Substitutions in a minibinder against the immunity protein CdiI

Target, the ribonuclease toxin immunity protein CdiI from Gammaproteobacteria: MSDNFRVVLDDKFLPVQVFFNAIPDRRFIDTLMAFESGSGAGFNDACCSFPGEEEFDEEPLTGVEFAIKDEKVVIGSQDFLWVLEKACKAYLDDYPSMADQIAELLPKIRAKVSSLI

Starting design, a 73-residue minibinder: DTNLTYTFDKKDGRAKIYYLDDDGKEIVYELSPDVSPRVIKFLKSMSKSKYDSKIVYIVLRFLLKKGKIKIIK

Backbone model:
């Protein structure tokens, strides 16, 4: 059976892999814009959170947290950006006309994520 | 009221997933012995509480692609 995933990761990164594959195509660029602003996103039961988005009595995040309900994993900036670049490549296979916009966003996202982690 | 059931089959010593798809058809998966305890815990969670069907589908497709489950009917 052939499946088209944006990203395929090791089992320990299940919440990360699910998040990037859950982003609707029409929301992909908007999600990158949120990342540029240091904001996470949520789609169905899958979400991600950046440092600084913690609730009142939560522990500070030391990286980007991905969750499917209560199943959570936190990854660092290098892993986040590596996965993001893979997801962008897969998106561009389907939407090559968005290449210039993504090329503008990725360096800004890299700068933002590096400043927060 | 969930569309996924995790069970352990004592006859063959293998864990199974019974999944009811959107068309009402049942698909049965067998877990590979090398599935991590974290993934097993997550699959049990999906058996006990309702998750969005898109998320369940993505998880099952992912595990199929990694060879962590296989369809046995």

The site on CdiI combines a helical surface (Leu14, Gln17, Val18, Asn21, Ala22), an N-terminal loop with both hydrophobic and acidic residues (Asp3, Phe5, Val8, Leu9, Asp11), and neighboring strands and loops (Asn44, Asp45, Ile68, Lys69, Glu71). The binder covers it with two helices and the loop between them. Helix 1 lies over target Asp11, Leu14 and Glu71, the loop runs past Asn44, Asp45 and Lys69, and helix 2 stretches from Ala22 to Phe5.

All structures and effects on binding here are computed, resting on how a structure prediction model judges the interface, and none is measured. Each mutant is made from and compared with the reference, meaning the best design so far. Substitutions always refer to the binder.

Mutant 1. R61S is predicted to leave binding about the same. Arg61, on binder helix 2, rests against target Asp3 and Phe5, whereas the short serine only grazes Phe5. The arginine's contacts seem to contribute little in this design. The starting design remains the reference.

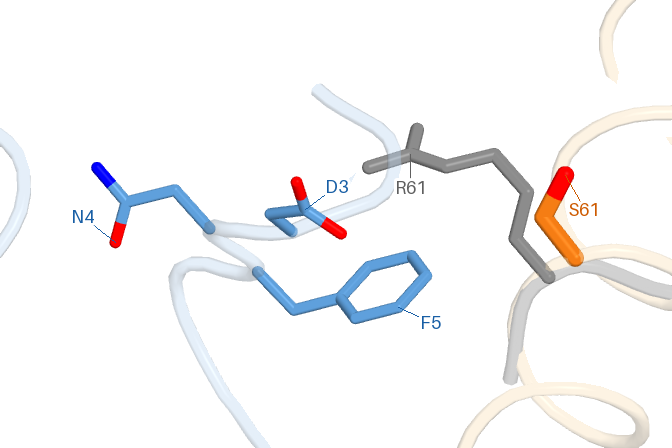
R61S beside target Asp3 and Phe5, with the old side chain in gray, the new one in orange and target residues in blue. In every panel, a dashed line is a polar contact in that particular model; the discussion ignores those that don't recur across predictions.

Mutant 2. F62Y and L63Y together are expected to reduce affinity. In helix 2, Phe62 sits among target Phe5, Val8, Leu9, Leu14 and Gln17, while Leu63 has no consistent contact with the target. The mutant cannot be placed on CdiI with confidence. A hydroxyl may be unwelcome in the largely nonpolar surroundings of position 62, or a bulkier residue 63 may disturb the binder's fold; the pair does not separate these possibilities. Neither is kept.

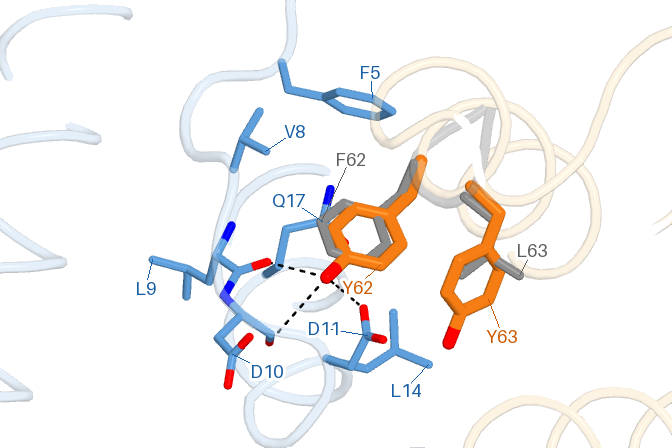
F62Y and L63Y, with target Phe5, Val8, Leu9, Leu14 and Gln17.

Mutant 3. Y51E is predicted to diminish binding. Tyr51, in the binder's connecting loop, lies against target Asp45, Ile68 and Lys69, and with glutamate there the model finds no reliable arrangement of the complex. The substitution removes a broad ring from Ile68 and brings a negative charge toward Asp45, and either could account for the loss. Tyr51 stays.

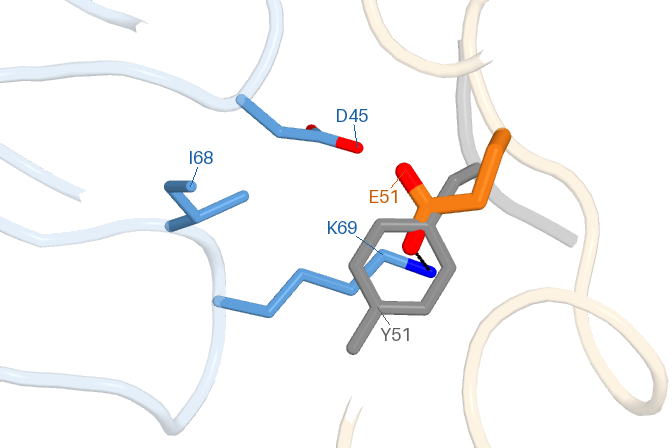
Y51E, with target Asp45, Ile68 and Lys69.

Mutant 4. F62L is expected to enhance affinity greatly. Leucine keeps the contacts with target Phe5 and Gln17 and adds Val18, while giving up those with Val8, Leu9 and Leu14. Elsewhere, binder Arg61 reaches target Met1, and binder Lys66 gains a hydrogen bond to the Leu9 backbone and a salt bridge with Asp11. A smaller, more flexible hydrophobic side chain plausibly lets helix 2 settle better against the target. This mutant becomes the reference.

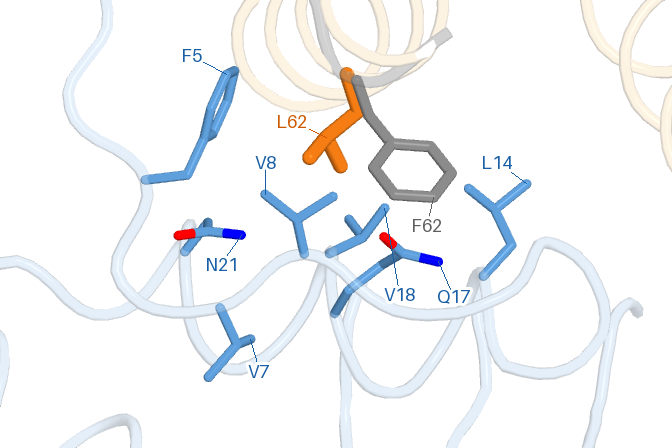
F62L among target Phe5, Val8, Leu14, Gln17 and Val18.

Mutant 5. With D52Y, the binder is predicted to bind far more weakly. Asp52, in the connecting loop, nestles against target Asn44 and hydrogen-bonds to it, while its backbone bonds to Asp45. The tyrosine mutant has no dependable modelled position on the target. A large ring probably cannot reproduce this short-range polar fit and may displace the backbone as well. Asp52 is retained.

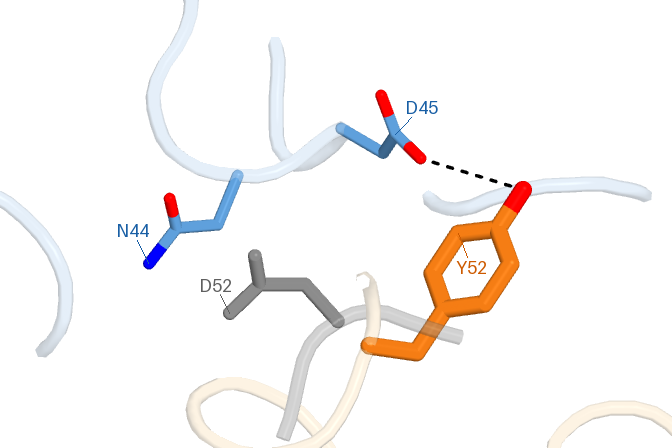
D52Y next to target Asn44 and Asp45.

Mutant 6. F42I is predicted to boost binding substantially. Phe42, on helix 1, touches target Leu14, Ile68 and Glu71, and isoleucine keeps Leu14 and Glu71. Binder Ser36 now makes a backbone hydrogen bond to Asp11 and meets Lys12, and binder Arg38 bonds to the Lys12 backbone. The Arg61 contact with Met1 and the Lys66 salt bridge with Asp11 are lost. Less bulk at position 42 may let the start of helix 1 approach the target loop. The new reference carries F62L and F42I.

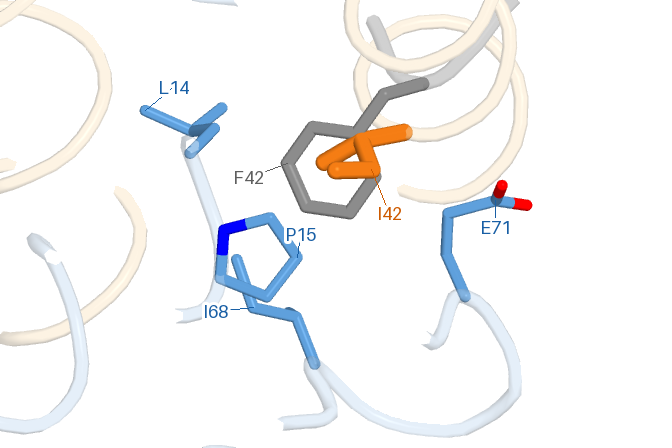
F42I, with target Leu14, Pro15, Ile68 and Glu71.

Mutant 7. Y51F is expected to have little effect on affinity. Phenylalanine meets the same target residues as tyrosine: Asp45, Ile68 and Lys69. Read alongside Y51E, this suggests that the ring does the useful work and the hydroxyl is dispensable. The reference keeps its tyrosine.

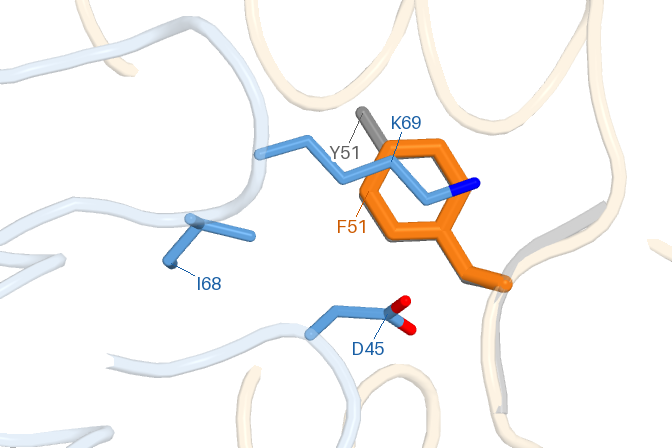
Y51F against target Asp45, Ile68 and Lys69.

Mutant 8. Predicted binding is essentially unchanged by K54Q. Lys54, early in helix 2, donates a hydrogen bond to the backbone of target Ala22, and glutamine bonds to Asn44 instead. One polar contact replaces another in what appears to be an even trade, so the substitution is not carried forward.

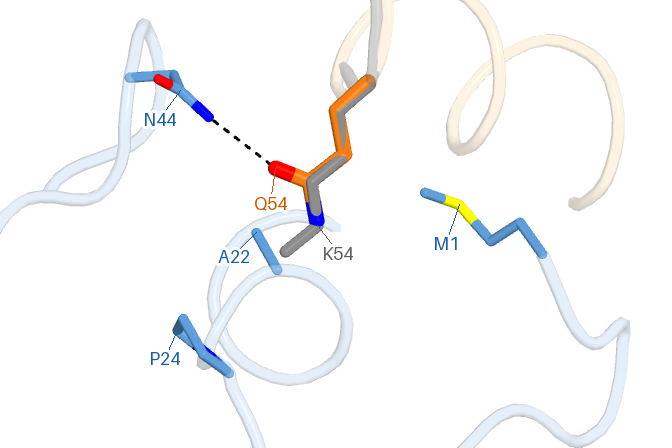
K54Q, with target Ala22 and Asn44.

Mutant 9. K65I is expected neither to help nor to hurt. Lys65, late in helix 2, lies across target Phe5 and Val8. Isoleucine touches only Phe5, but binder Ile58 picks up Phe5 and Leu62 picks up Val8. The hydrophobic contacts are redistributed, and the hydrocarbon stem of lysine seems to serve as well as a fully nonpolar residue. Lys65 stays.

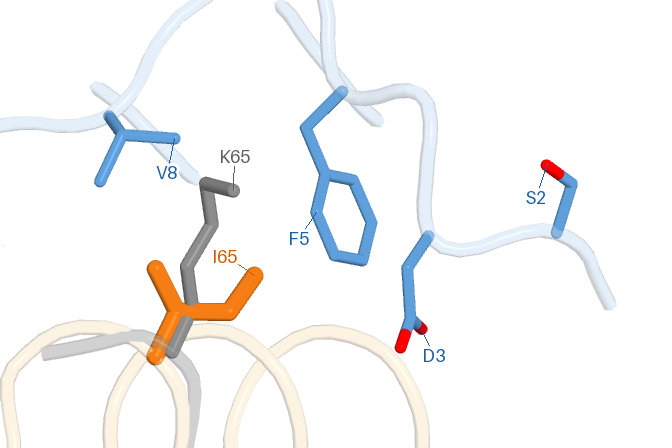
K65I near target Phe5 and Val8.

Mutant 10. R61E is expected to hurt binding. In the present reference, Arg61 forms a salt bridge with target Asp3 and leans on Phe5. Glutamate keeps the Phe5 contact but loses the bridge. Because serine was tolerated here, though in an earlier design without that bridge, repulsion from Asp3 may matter more than the absence of arginine. The substitution is dropped.

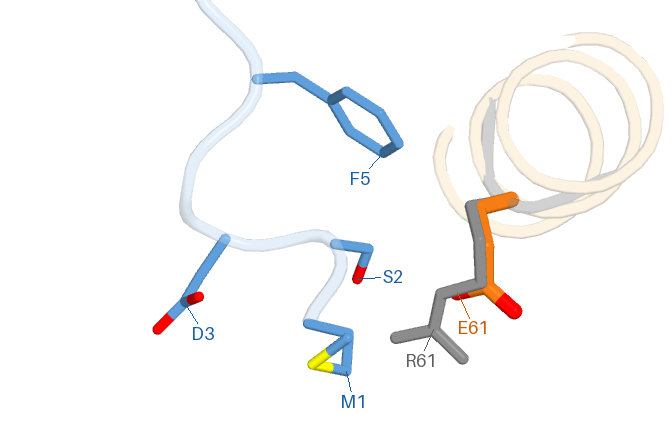
R61E beside target Asp3 and Phe5.

Mutant 11. The V35K mutant is predicted to bind more weakly. Val35, in the loop before helix 1, just brushes target Asp11, and lysine forms no lasting contact despite its complementary charge. Binder Ser36 trades its backbone hydrogen bond to Asp11 for a side-chain one and loses Lys12, while binder Arg38 leaves Val73 and settles against Lys12 and Leu14. Valine may help hold this loop in shape, although the contacts give no clear cause. Val35 is kept.

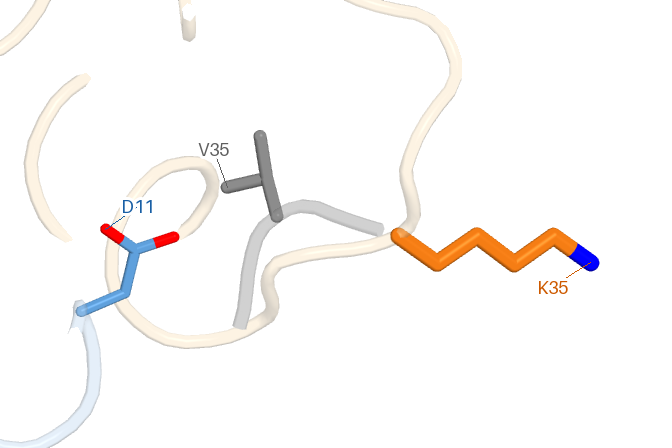
V35K near target Asp11.

Mutant 12. R38L and V39T, both on helix 1, are together expected to enhance affinity. Leu38 keeps the arginine's contacts with target Pro15 and Glu71, but gives up the Glu71 salt bridge, the hydrogen bond to the Lys12 backbone and the contact with Val73. Thr39 touches Leu14 as valine did, and its hydroxyl adds hydrogen bonds to both the backbone and side chain of Asp11. Binder Ser36 gains bonds to those same two parts of Asp11, while Leu62 loses Leu14. The richer network around Asp11 plausibly outweighs the losses, but neither substitution is tested alone. Both enter the reference.

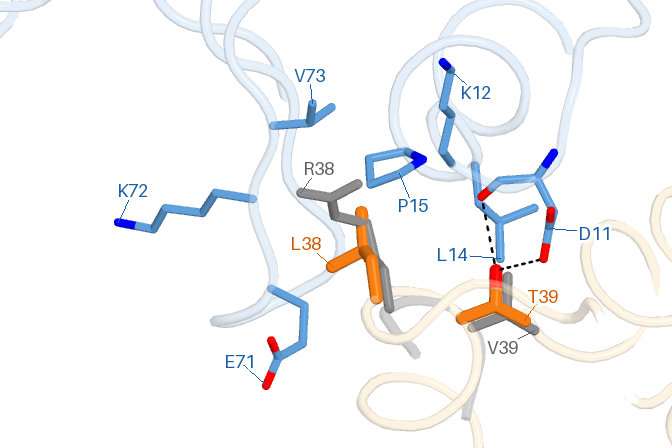
R38L and V39T, with target Asp11, Lys12, Leu14, Pro15, Glu71 and Val73.

Mutant 13. S36N leaves predicted affinity about where it was. Asparagine preserves the hydrogen bond from the binder backbone to target Asp11 and still lies against Asp11 and Lys12, but lacks both of the serine's side-chain bonds. Those two bonds therefore seem dispensable, at least with Thr39 present. The reference retains Ser36.

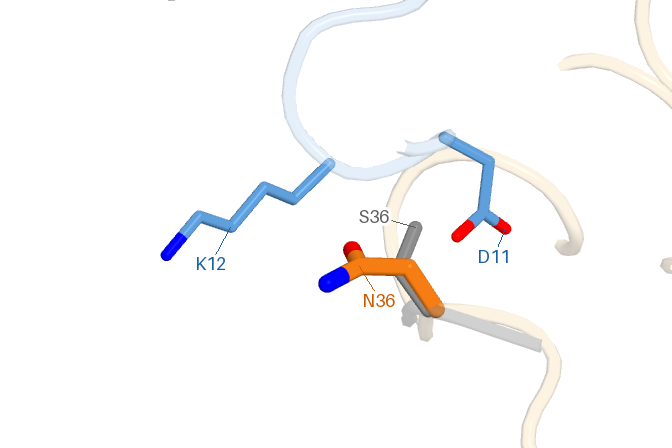
S36N beside target Asp11 and Lys12.

Mutant 14. K68I is predicted to make little difference to binding. Binder Lys68, in the loop after helix 2, forms salt bridges with target Asp10 and Asp11. Isoleucine keeps only a nonpolar contact with Asp11, but binder Lys66 now pairs with Asp10, which may compensate. The reference is unchanged.

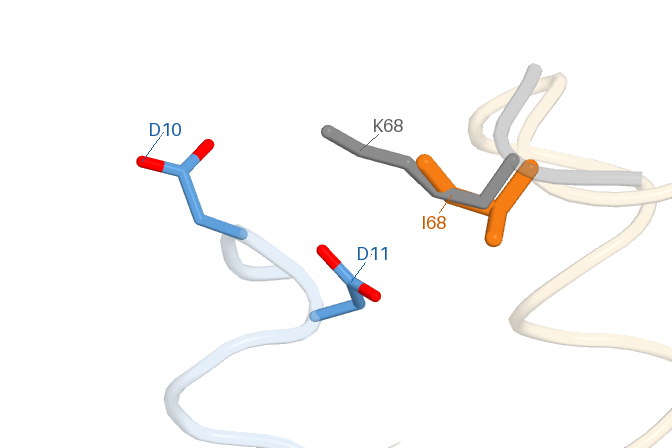
K68I, with target Asp10 and Asp11.

Mutant 15. The K41Q mutant is expected to bind about as tightly as the reference. Lys41, on helix 1, rests against target Glu71 without forming a salt bridge, and glutamine makes only glancing contact. Neither the charge nor the contact appears to count for much. Lys41 remains.

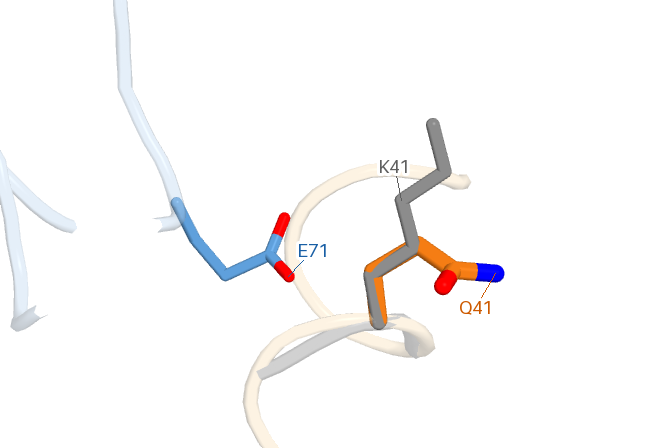
K41Q near target Glu71.

Mutant 16. K54N has no appreciable effect on predicted binding. In this reference Lys54 touches target Met1, and the shorter asparagine has no persistent partner. Together with K54Q, this points to a position that tolerates different polar residues and adds little to the interface. It is not adopted.

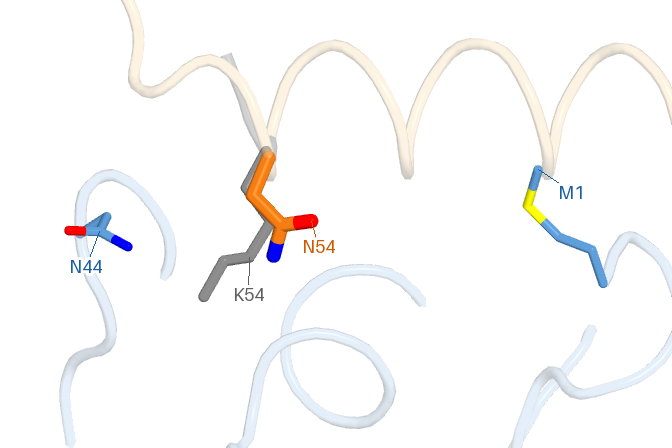
K54N, with target Met1 and Asn44.

Mutant 17. S49D is expected to be neutral for affinity. Serine and aspartate at this position in the connecting loop both only skim target Lys69. The added negative charge yields no salt bridge, perhaps because the two side chains are poorly positioned to meet. Ser49 stays.

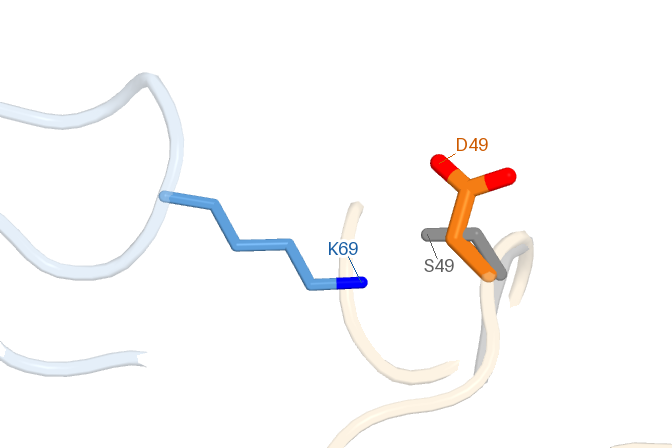
S49D near target Lys69.

The best design overall is mutant 12, which carries R38L, V39T, F42I and F62L. Its interface is modelled with confidence, and it is predicted to bind far more tightly than the starting design.

Final design: DTNLTYTFDKKDGRAKIYYLDDDGKEIVYELSPDVSPLTIKILKSMSKSKYDSKIVYIVLRLLLKKGKIKIIK

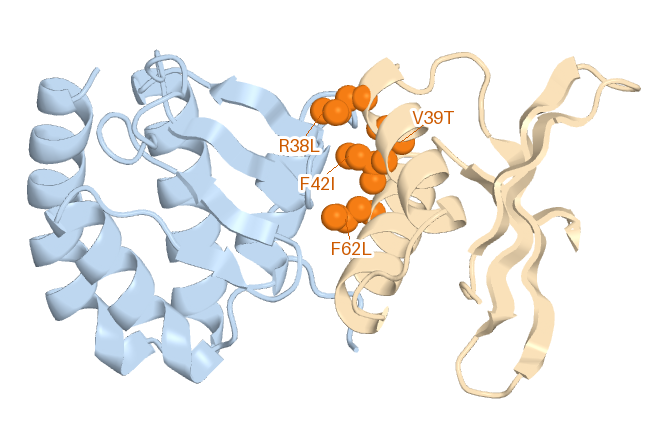
The final complex, with the target in pale blue, the binder in pale orange and side chains that differ from the start as orange spheres.

The predictions favor a binder that covers the hydrophobic surface of CdiI with medium-sized aliphatic side chains. The largest gains come from replacing phenylalanine with leucine at binder position 62, facing target Phe5, Val8, Gln17 and Val18, and with isoleucine at 42, facing Leu14, Pro15, Ile68 and Glu71 in the final model. Binder Ile55 and Ile58 also cover Val18, though neither is varied here. In the connecting loop, the predictions favor an aromatic ring at 51, either tyrosine or phenylalanine, and the compact, hydrogen-bonding aspartate at 52 against target Asn44.

At the start of helix 1, the favored arrangement pairs leucine at 38, over target Pro15, with threonine at 39, bonded to Asp11, and keeps valine at 35. Binder positions 36, 41, 49, 54, 65 and 68 accept the alternatives tried with little predicted change, even when a hydrogen bond or salt bridge disappears. The predictions argue against glutamate at 51 or 61, each near a target aspartate, and against a bulky ring at 52, lysine at 35, and tyrosines at 62 and 63 together.